Our target is a bacterial superoxide dismutase, an enzyme that disposes of superoxide radicals.

The target sequence: MSSYVLPELAYDYGALAPAISGEILELHHGAHHAAYVRGANLVTEQLQQARAAGALESLAGLERALAFNLSGHALHSIFWQNLSPNGGDRPEGDLAAAIDEFFGSFDSFRAEMTAVTGTVQGSGWGVLAWDPVGARLVVHQLHDHHANFAVTSAPLLVFDAWEHAFYLQYRNVKTDYVERLWSLVDWADVGRRFDAARAGRVIGLTAAIGGE

The site is mostly helical. One target helix offers E23, L27, A31, H32, A35 and R38; a second offers A65, F68 and N69; E163, H164, Y167 and L168 line another stretch. So greasy patches sit among charged and polar residues. The binder is a 93-residue minibinder, and its helix 4 supplies many of the contacts.

The starting binder: MFDYDDVDFDDDEEEEAREIFEALFEEFLDDDGFFSDGRGFEKLSSYSTRQLKLIARQAAAAMEDFLIDGDYVRNSEASIFLMAVSKLLLRRR

Co-folded model of the target and the binder:
């Protein structure tokens, strides 16, 4: 039985246009996210086979591949839930207050997140996260899906900066893509993740857990 | 939806698709403009829908092979190649 499944989107592939064309969204979800799910399941099986065979020399590469695929799957799952055809504007309530506290203002946070996402070298993500150790909001610039992330951070808002996210629509104009993402942010989803993270709860990647 | 597994294939077809993928992927790696100037899409468009599905399967397999080898750069480039092939498949529906 497969351990990981590709989540369905809560909206049609065309719903985020023009910020993300229906073509790009279908390719991104149906080809790339699906590949991370397939890879996570494949590597899980390969690890079981290697353990059974005592083939220890392959384990480190497989464990790194597992982490990559699991993080790719998780980040994309959050990404789709972070976005809404009715998104945009700014956060309210406790999340807005926390952003003011830790970044000075929403405008300062927005500029920081935009710069972090826009300056990703190669492949990566801009991520707003809750740091439970310091009880504060932080921004991470991830490399690939699995590097430059503090291990206990809880991701709240994730901006995909991999070329497959924007290349065919925005070509090499990543800054235009990032500016368009802000119009799609579902601040209610980000707020729910924030509230859960502060309470020590892990929000699942499925609608059943995120559907409080 | 892209489903590489709905293709019934024989070993000769899969080997041919692997050779096509490898040749075009090396061209893509050597040339920053391969897709942005249209040449890569033009070359890929010459293949049948069946061939493109097999080429996409080869790109996806290469992504996993590069990842297991720790070659994150080629993994990323293979994901772009997969997106390009998938775009052509989407347009052929």

Every structure and every outcome here is computed from modelled interfaces; nobody has measured binding. Each mutant is compared with the incumbent, the best design so far.

### L90F

We begin near the end of helix 4. In the starting design, L90 packs against target residues E23 and E26. The mutation swaps this leucine for a larger, aromatic phenylalanine.

The mutant underperforms in silico, and the starting design remains the incumbent. The model offers no trustworthy placement for F90, so the contacts can't tell us why.

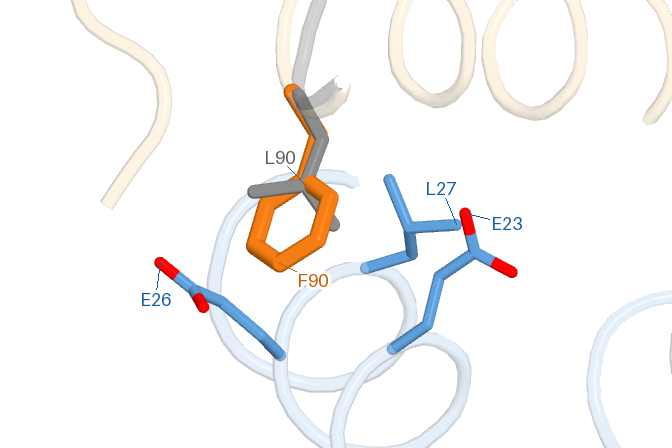
Close-up of L90F, with the old side chain in gray, the new one in orange and target residues E23, E26 and L27 in blue. These views use one predicted model apiece and draw its polar contacts as dashes; the description keeps to bonds found in a majority of the models.

### A60F

Now to helix 3. A60 is a small residue that only grazes the target's R38. Phenylalanine puts a large aromatic ring there.

This mutation is computed to be unfavorable, and the incumbent stays. Again the predicted placement is too uncertain to read, so the cause remains open.

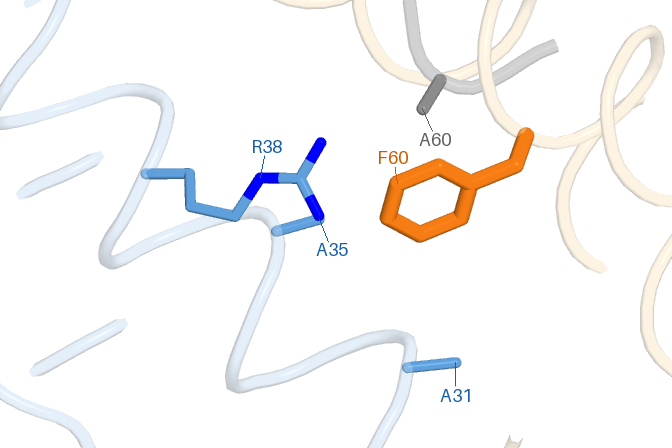
Close-up of A60F beside target residues A31, A35 and R38.

### L67A

Also on helix 3, L67 packs against A65 and F68 of the target. The mutation trims it to alanine.

The modelled interface improves, and L67A becomes the incumbent. A67 still touches F68 but gives up A65. Elsewhere, the binder's M63 reaches A35, E64 reaches L42, and Y72 hydrogen-bonds to H146. Perhaps a smaller residue lets the neighbours settle better, though the contacts don't prove it.

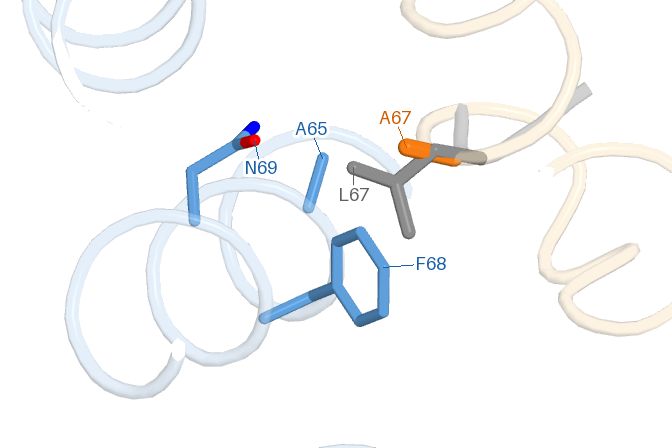
Close-up of L67A beside target residues A65, F68 and N69.

### K87E

Back on helix 4, K87 packs on the target's E23 and L27 and forms a salt bridge with E23. Glutamate reverses its charge.

The mutant is expected to reduce affinity, so we keep the incumbent. E87 makes only marginal contact with L27 and L168. The likely reason is charge: an acid can't replace lysine's salt bridge to an acidic residue.

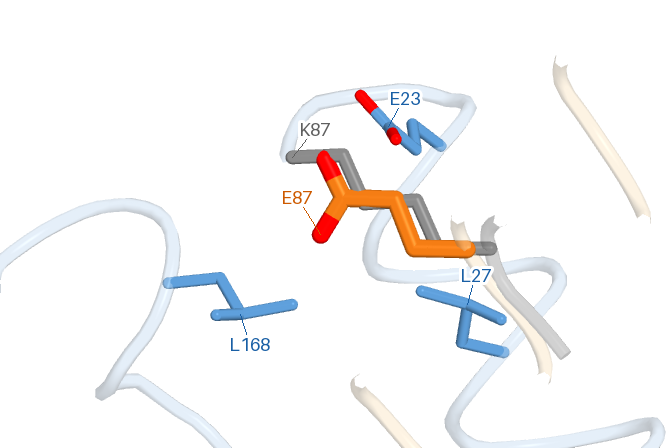
Close-up of K87E beside target residues E23, L27 and L168.

### E64K

E64, on helix 3, packs on the target's G39 and L42 and hydrogen-bonds to N69. Here too the charge is reversed, this time from acid to base.

In silico, the mutant underperforms, and the incumbent holds. K64 keeps L42 but loses G39 and the hydrogen bond to N69. That lost bond probably matters, even though S79 of the binder gains one to H164.

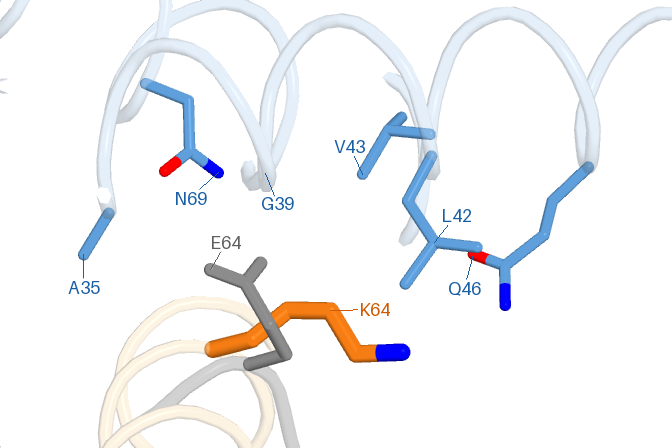
Close-up of E64K beside target residues A35, G39, L42, V43, Q46 and N69.

### L82H

On helix 4, L82 has only a faint contact with the target's A31. Histidine makes the position polar.

This mutant outperforms the incumbent in silico and takes its place. H82 hydrogen-bonds to the target's H32, a plausible source of the gain, since leucine's side chain can't form such a bond. Meanwhile, R38 of the target exchanges its salt bridge with the binder's D5 for one with E64.

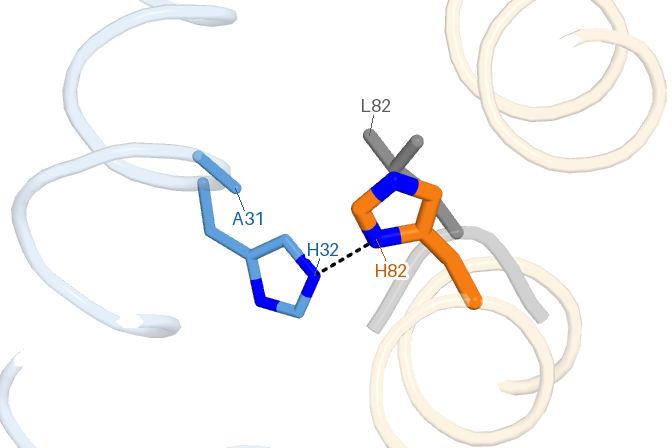
Close-up of L82H beside target residues A31 and H32.

### E77D/L90Y/R93E

Three mutations arrive together near the end of the binder. E77 sits close to the target's E163, acid near acid. L90 packs on E23, E26 and L27, and R93 forms a salt bridge with E26. The mutant shortens the first, makes the second a tyrosine and reverses the charge of the third.

The modelled affinity is essentially unchanged, and the incumbent stays. Y90 gains a hydrogen bond to E26, while E93 has no steady contact. One may offset the other, but the three mutations can't be separated.

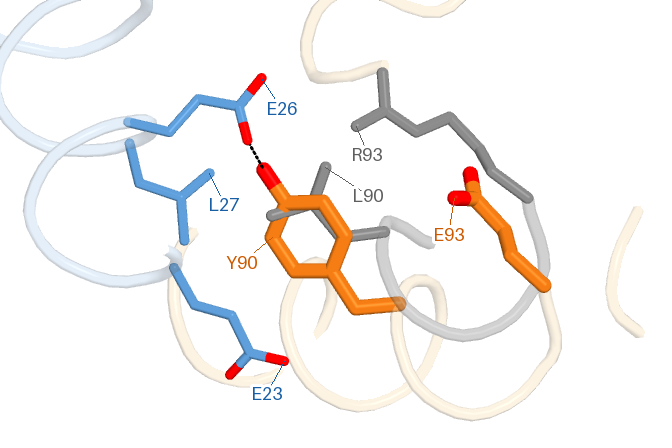
Close-up of L90Y and R93E beside target residues E23, E26 and L27.

### S86A

S86, on helix 4, packs against the target's L27. Alanine removes its hydroxyl and little else.

The modelled interface deteriorates, and the incumbent survives. A86 hardly reaches L27, and two binder neighbours lose contacts as well: F2 with E26, and M83 with I24. The smaller side chain probably leaves this patch less well covered.

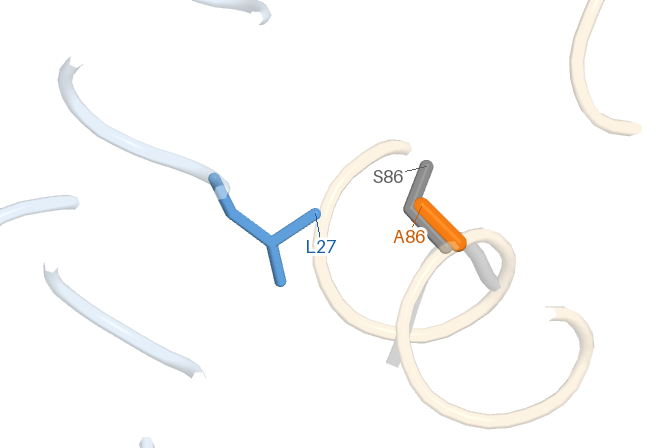
Close-up of S86A beside target residue L27.

### M63F/H82Y/K87M

In the incumbent, M63 packs on the target's H32, H82 hydrogen-bonds to that same H32, and K87 packs on E23. The mutant places phenylalanine, tyrosine and methionine at these positions.

It is computed to be unfavorable, so the incumbent carries on. F63 moves to A35, Y82 packs on A31 without the hydrogen bond, and M87 packs on E23, L27 and L168. More greasy contact apparently doesn't make up for lost polar contact, but no single mutation can be blamed.

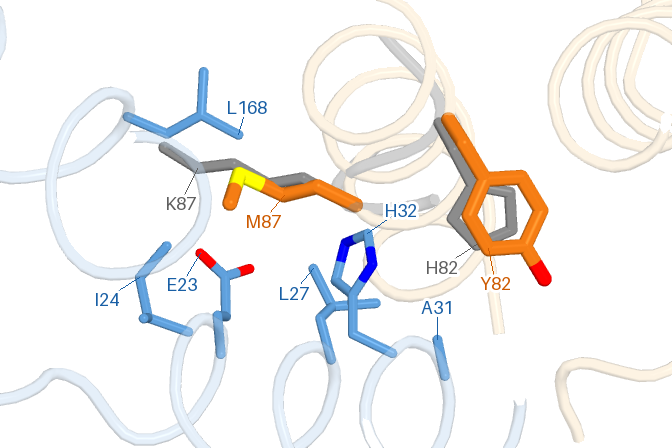
Close-up of K87M and H82Y beside target residues E23, I24, L27, A31, H32 and L168.

### F35V/S76E

F35 lies in a loop and only brushes the target's Y167 and L168. S76, on helix 4, hydrogen-bonds to S123 and packs on W162. The mutant has valine at 35 and glutamate at 76.

Predicted binding barely moves, and the incumbent is retained. V35 keeps a faint touch on L168. E76 hydrogen-bonds to H164 and to the target backbone at E163 and H164, but it also brings a negative charge near E163. Those effects may cancel.

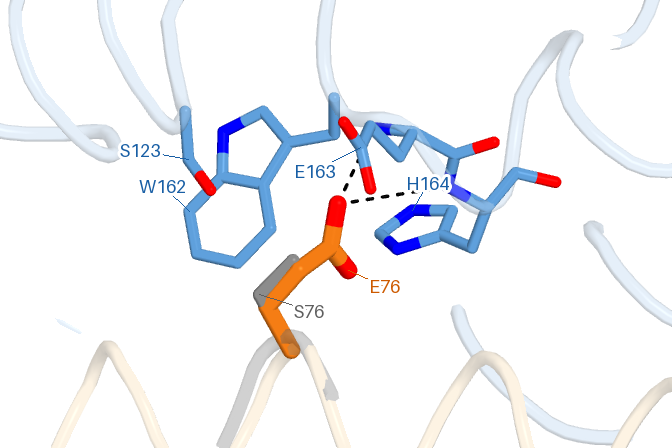
Close-up of S76E beside target residues S123, W162, E163 and H164.

### F2Y/A60F

F2, near the start of the binder, packs on the target's E26 and L27, while A60 makes no steady contact. This mutant adds a hydroxyl at position 2 and brings back phenylalanine at 60, now in a changed background.

The pair is expected to enhance affinity and becomes the incumbent. Y2 hydrogen-bonds to E26 and packs on E26, L27, G30 and A31; F60 packs on A31 and A35. Added contact probably helps, but this mutant alone can't divide the credit.

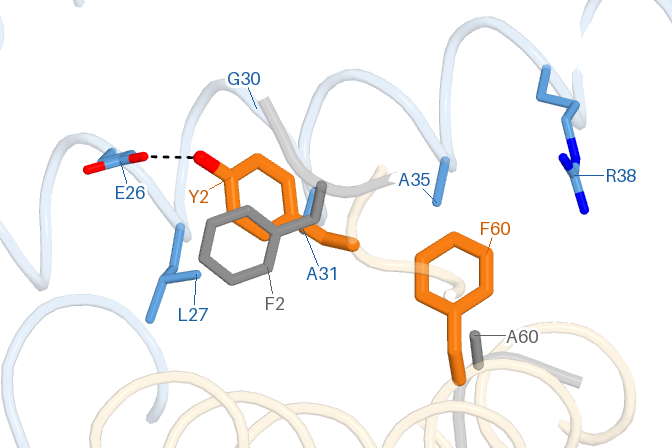
Close-up of F2Y and A60F beside target residues E26, L27, G30, A31, A35 and R38.

### M63E/N75A/F81V

M63 packs on the target's H32. N75 barely meets F68 and W162, and F81 has no steady contact. The mutant carries glutamate, alanine and valine there.

It outperforms in silico and replaces the incumbent. E63 hydrogen-bonds to H32 and Y36 and packs on Y36, F68 and W162. A75 packs on W162, while V81 still touches nothing steadily. The new polar contacts of E63 are a reasonable explanation, though the mutations came together.

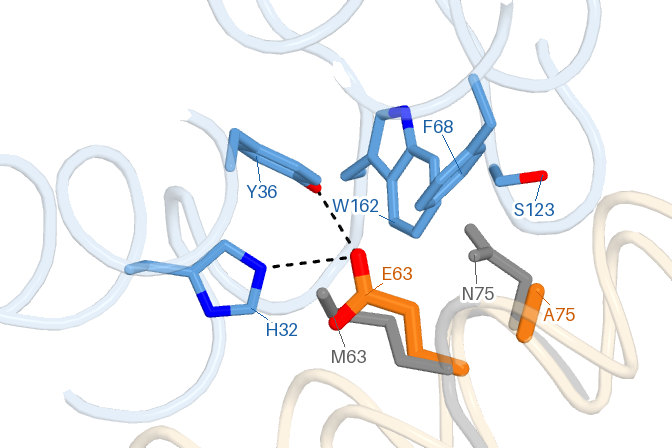
Close-up of M63E and N75A, with the old binder laid onto the new pose, beside target residues H32, Y36, F68, S123 and W162.

### I80D/K87E

I80 packs on the target's E163 and Y167, and K87 again holds its salt bridge with E23. Both positions on helix 4 become acidic.

The modelled interface deteriorates sharply, and the incumbent stays. The binder adopts a different pose: D80 hydrogen-bonds to H32, and E87 ends up near A65, F68 and N69. Adding two acids close to E23 and E163 probably disfavors the original arrangement.

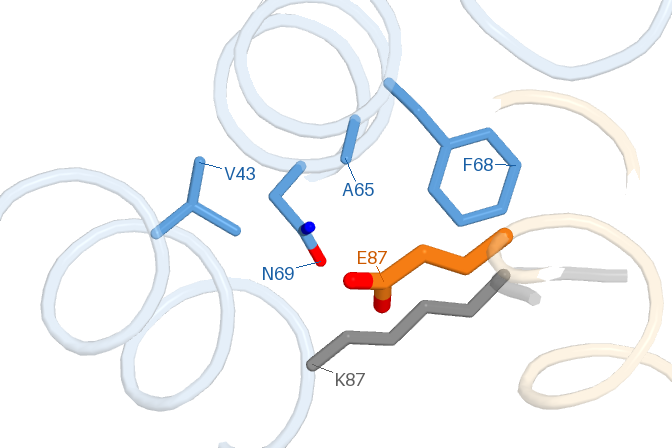
Close-up of K87E, with the old binder laid onto the new pose, beside target residues V43, A65, F68 and N69.

### Y2F

In the incumbent, Y2 packs on the target's G30 and A31. The mutation takes its hydroxyl away again.

There is no real change in predicted affinity, and the incumbent keeps tyrosine. F2 packs on L27, G30 and A31. Here the aromatic ring seems to matter more than the hydroxyl.

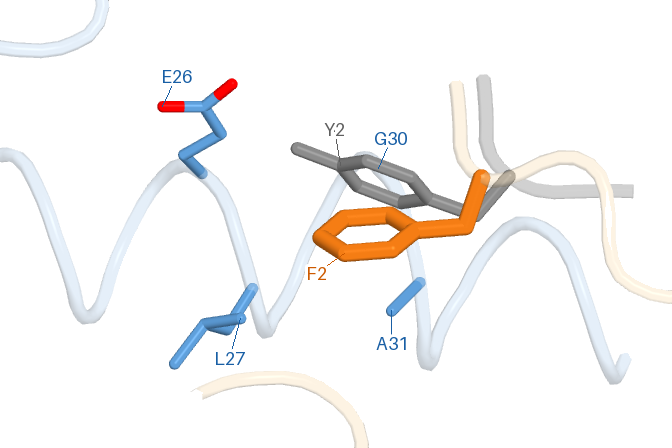
Close-up of Y2F beside target residues E26, L27, G30 and A31.

### I80D

This time aspartate replaces I80 alone, leaving K87 in place. As before, I80 packs on E163 and Y167.

The mutant is computed to be strongly unfavorable, and the incumbent remains. The pose shifts once more, and D80 finds no steady contact. So this one mutation is enough for a large predicted loss, plausibly because it trades a greasy side chain for an acid near E163.

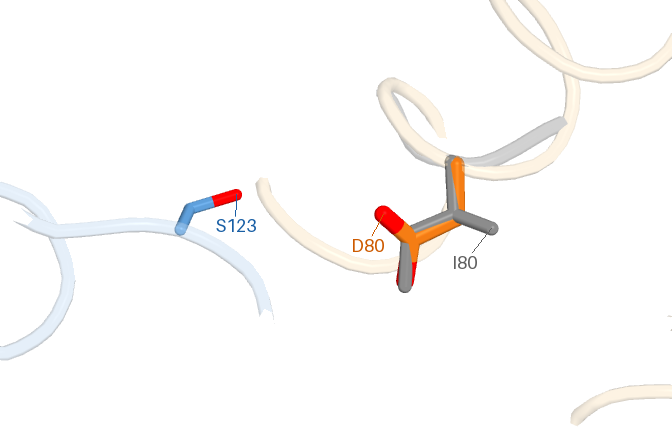
Close-up of I80D, with the old binder laid onto the new pose, beside target residue S123.

### F35Y

F35 still only grazes the target's Y167 and L168. Tyrosine keeps the ring and adds a hydroxyl.

In silico, the mutant underperforms by a wide margin, and the incumbent stands. Y35 does pack on Y167, but nearby binder residues lose out: F28 and the backbone of D32 let go of Y167, and S36 leaves R171. Why one hydroxyl should cost so much, the contacts don't say.

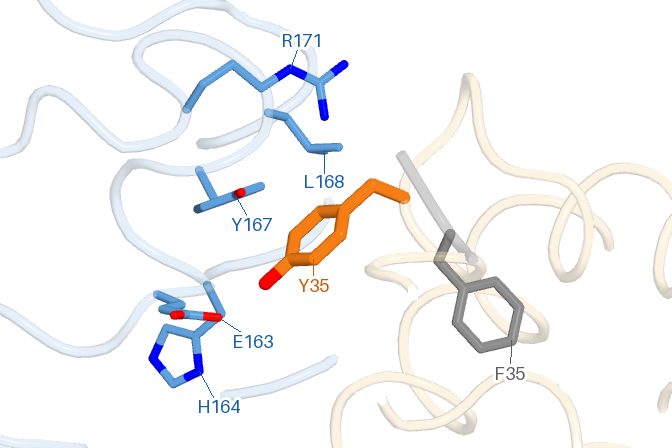
Close-up of F35Y, with the old binder laid onto the new pose, beside target residues E163, H164, Y167, L168 and R171.

### What this target wants

The best design overall is the M63E/N75A/F81V mutant, which also carries L67A, L82H, F2Y and A60F. It is predicted to be far better than the starting binder.

The final binder: MYDYDDVDFDDDEEEEAREIFEALFEEFLDDDGFFSDGRGFEKLSSYSTRQLKLIARQAFAAEEDFAIDGDYVRASEASIVHMAVSKLLLRRR

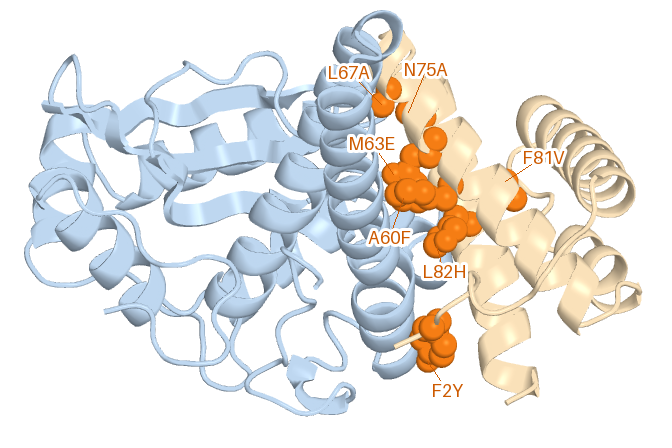
The whole final complex, with the target in pale blue, the binder in pale orange and the side chains that differ from the start shown as orange spheres.

What do the predictions favor? On helix 4, keep a greasy residue at 80, against E163 and Y167; aspartate fails badly there. Keep lysine at 87, facing E23, because glutamate loses on its own. Serine at 86 beats alanine, and histidine at 82 beats leucine, probably by bonding to H32. At 90, leucine is preferred to phenylalanine, while tyrosine is tolerated within a triple mutant.

On helix 3, the predictions favor a small alanine at 67 and an acid at 64, near N69. Glutamate at 63 looks promising beside H32 and Y36, but it was tested only in company. Phenylalanine at 60 depends on context: it loses in the starting design and appears in a winning pair later. In the loops, either aromatic residue serves at 2, and tyrosine is best avoided at 35.

Broadly, match the greasy patches with greasy side chains, give H32 a polar partner, and be wary of placing new acids beside E23 and E163.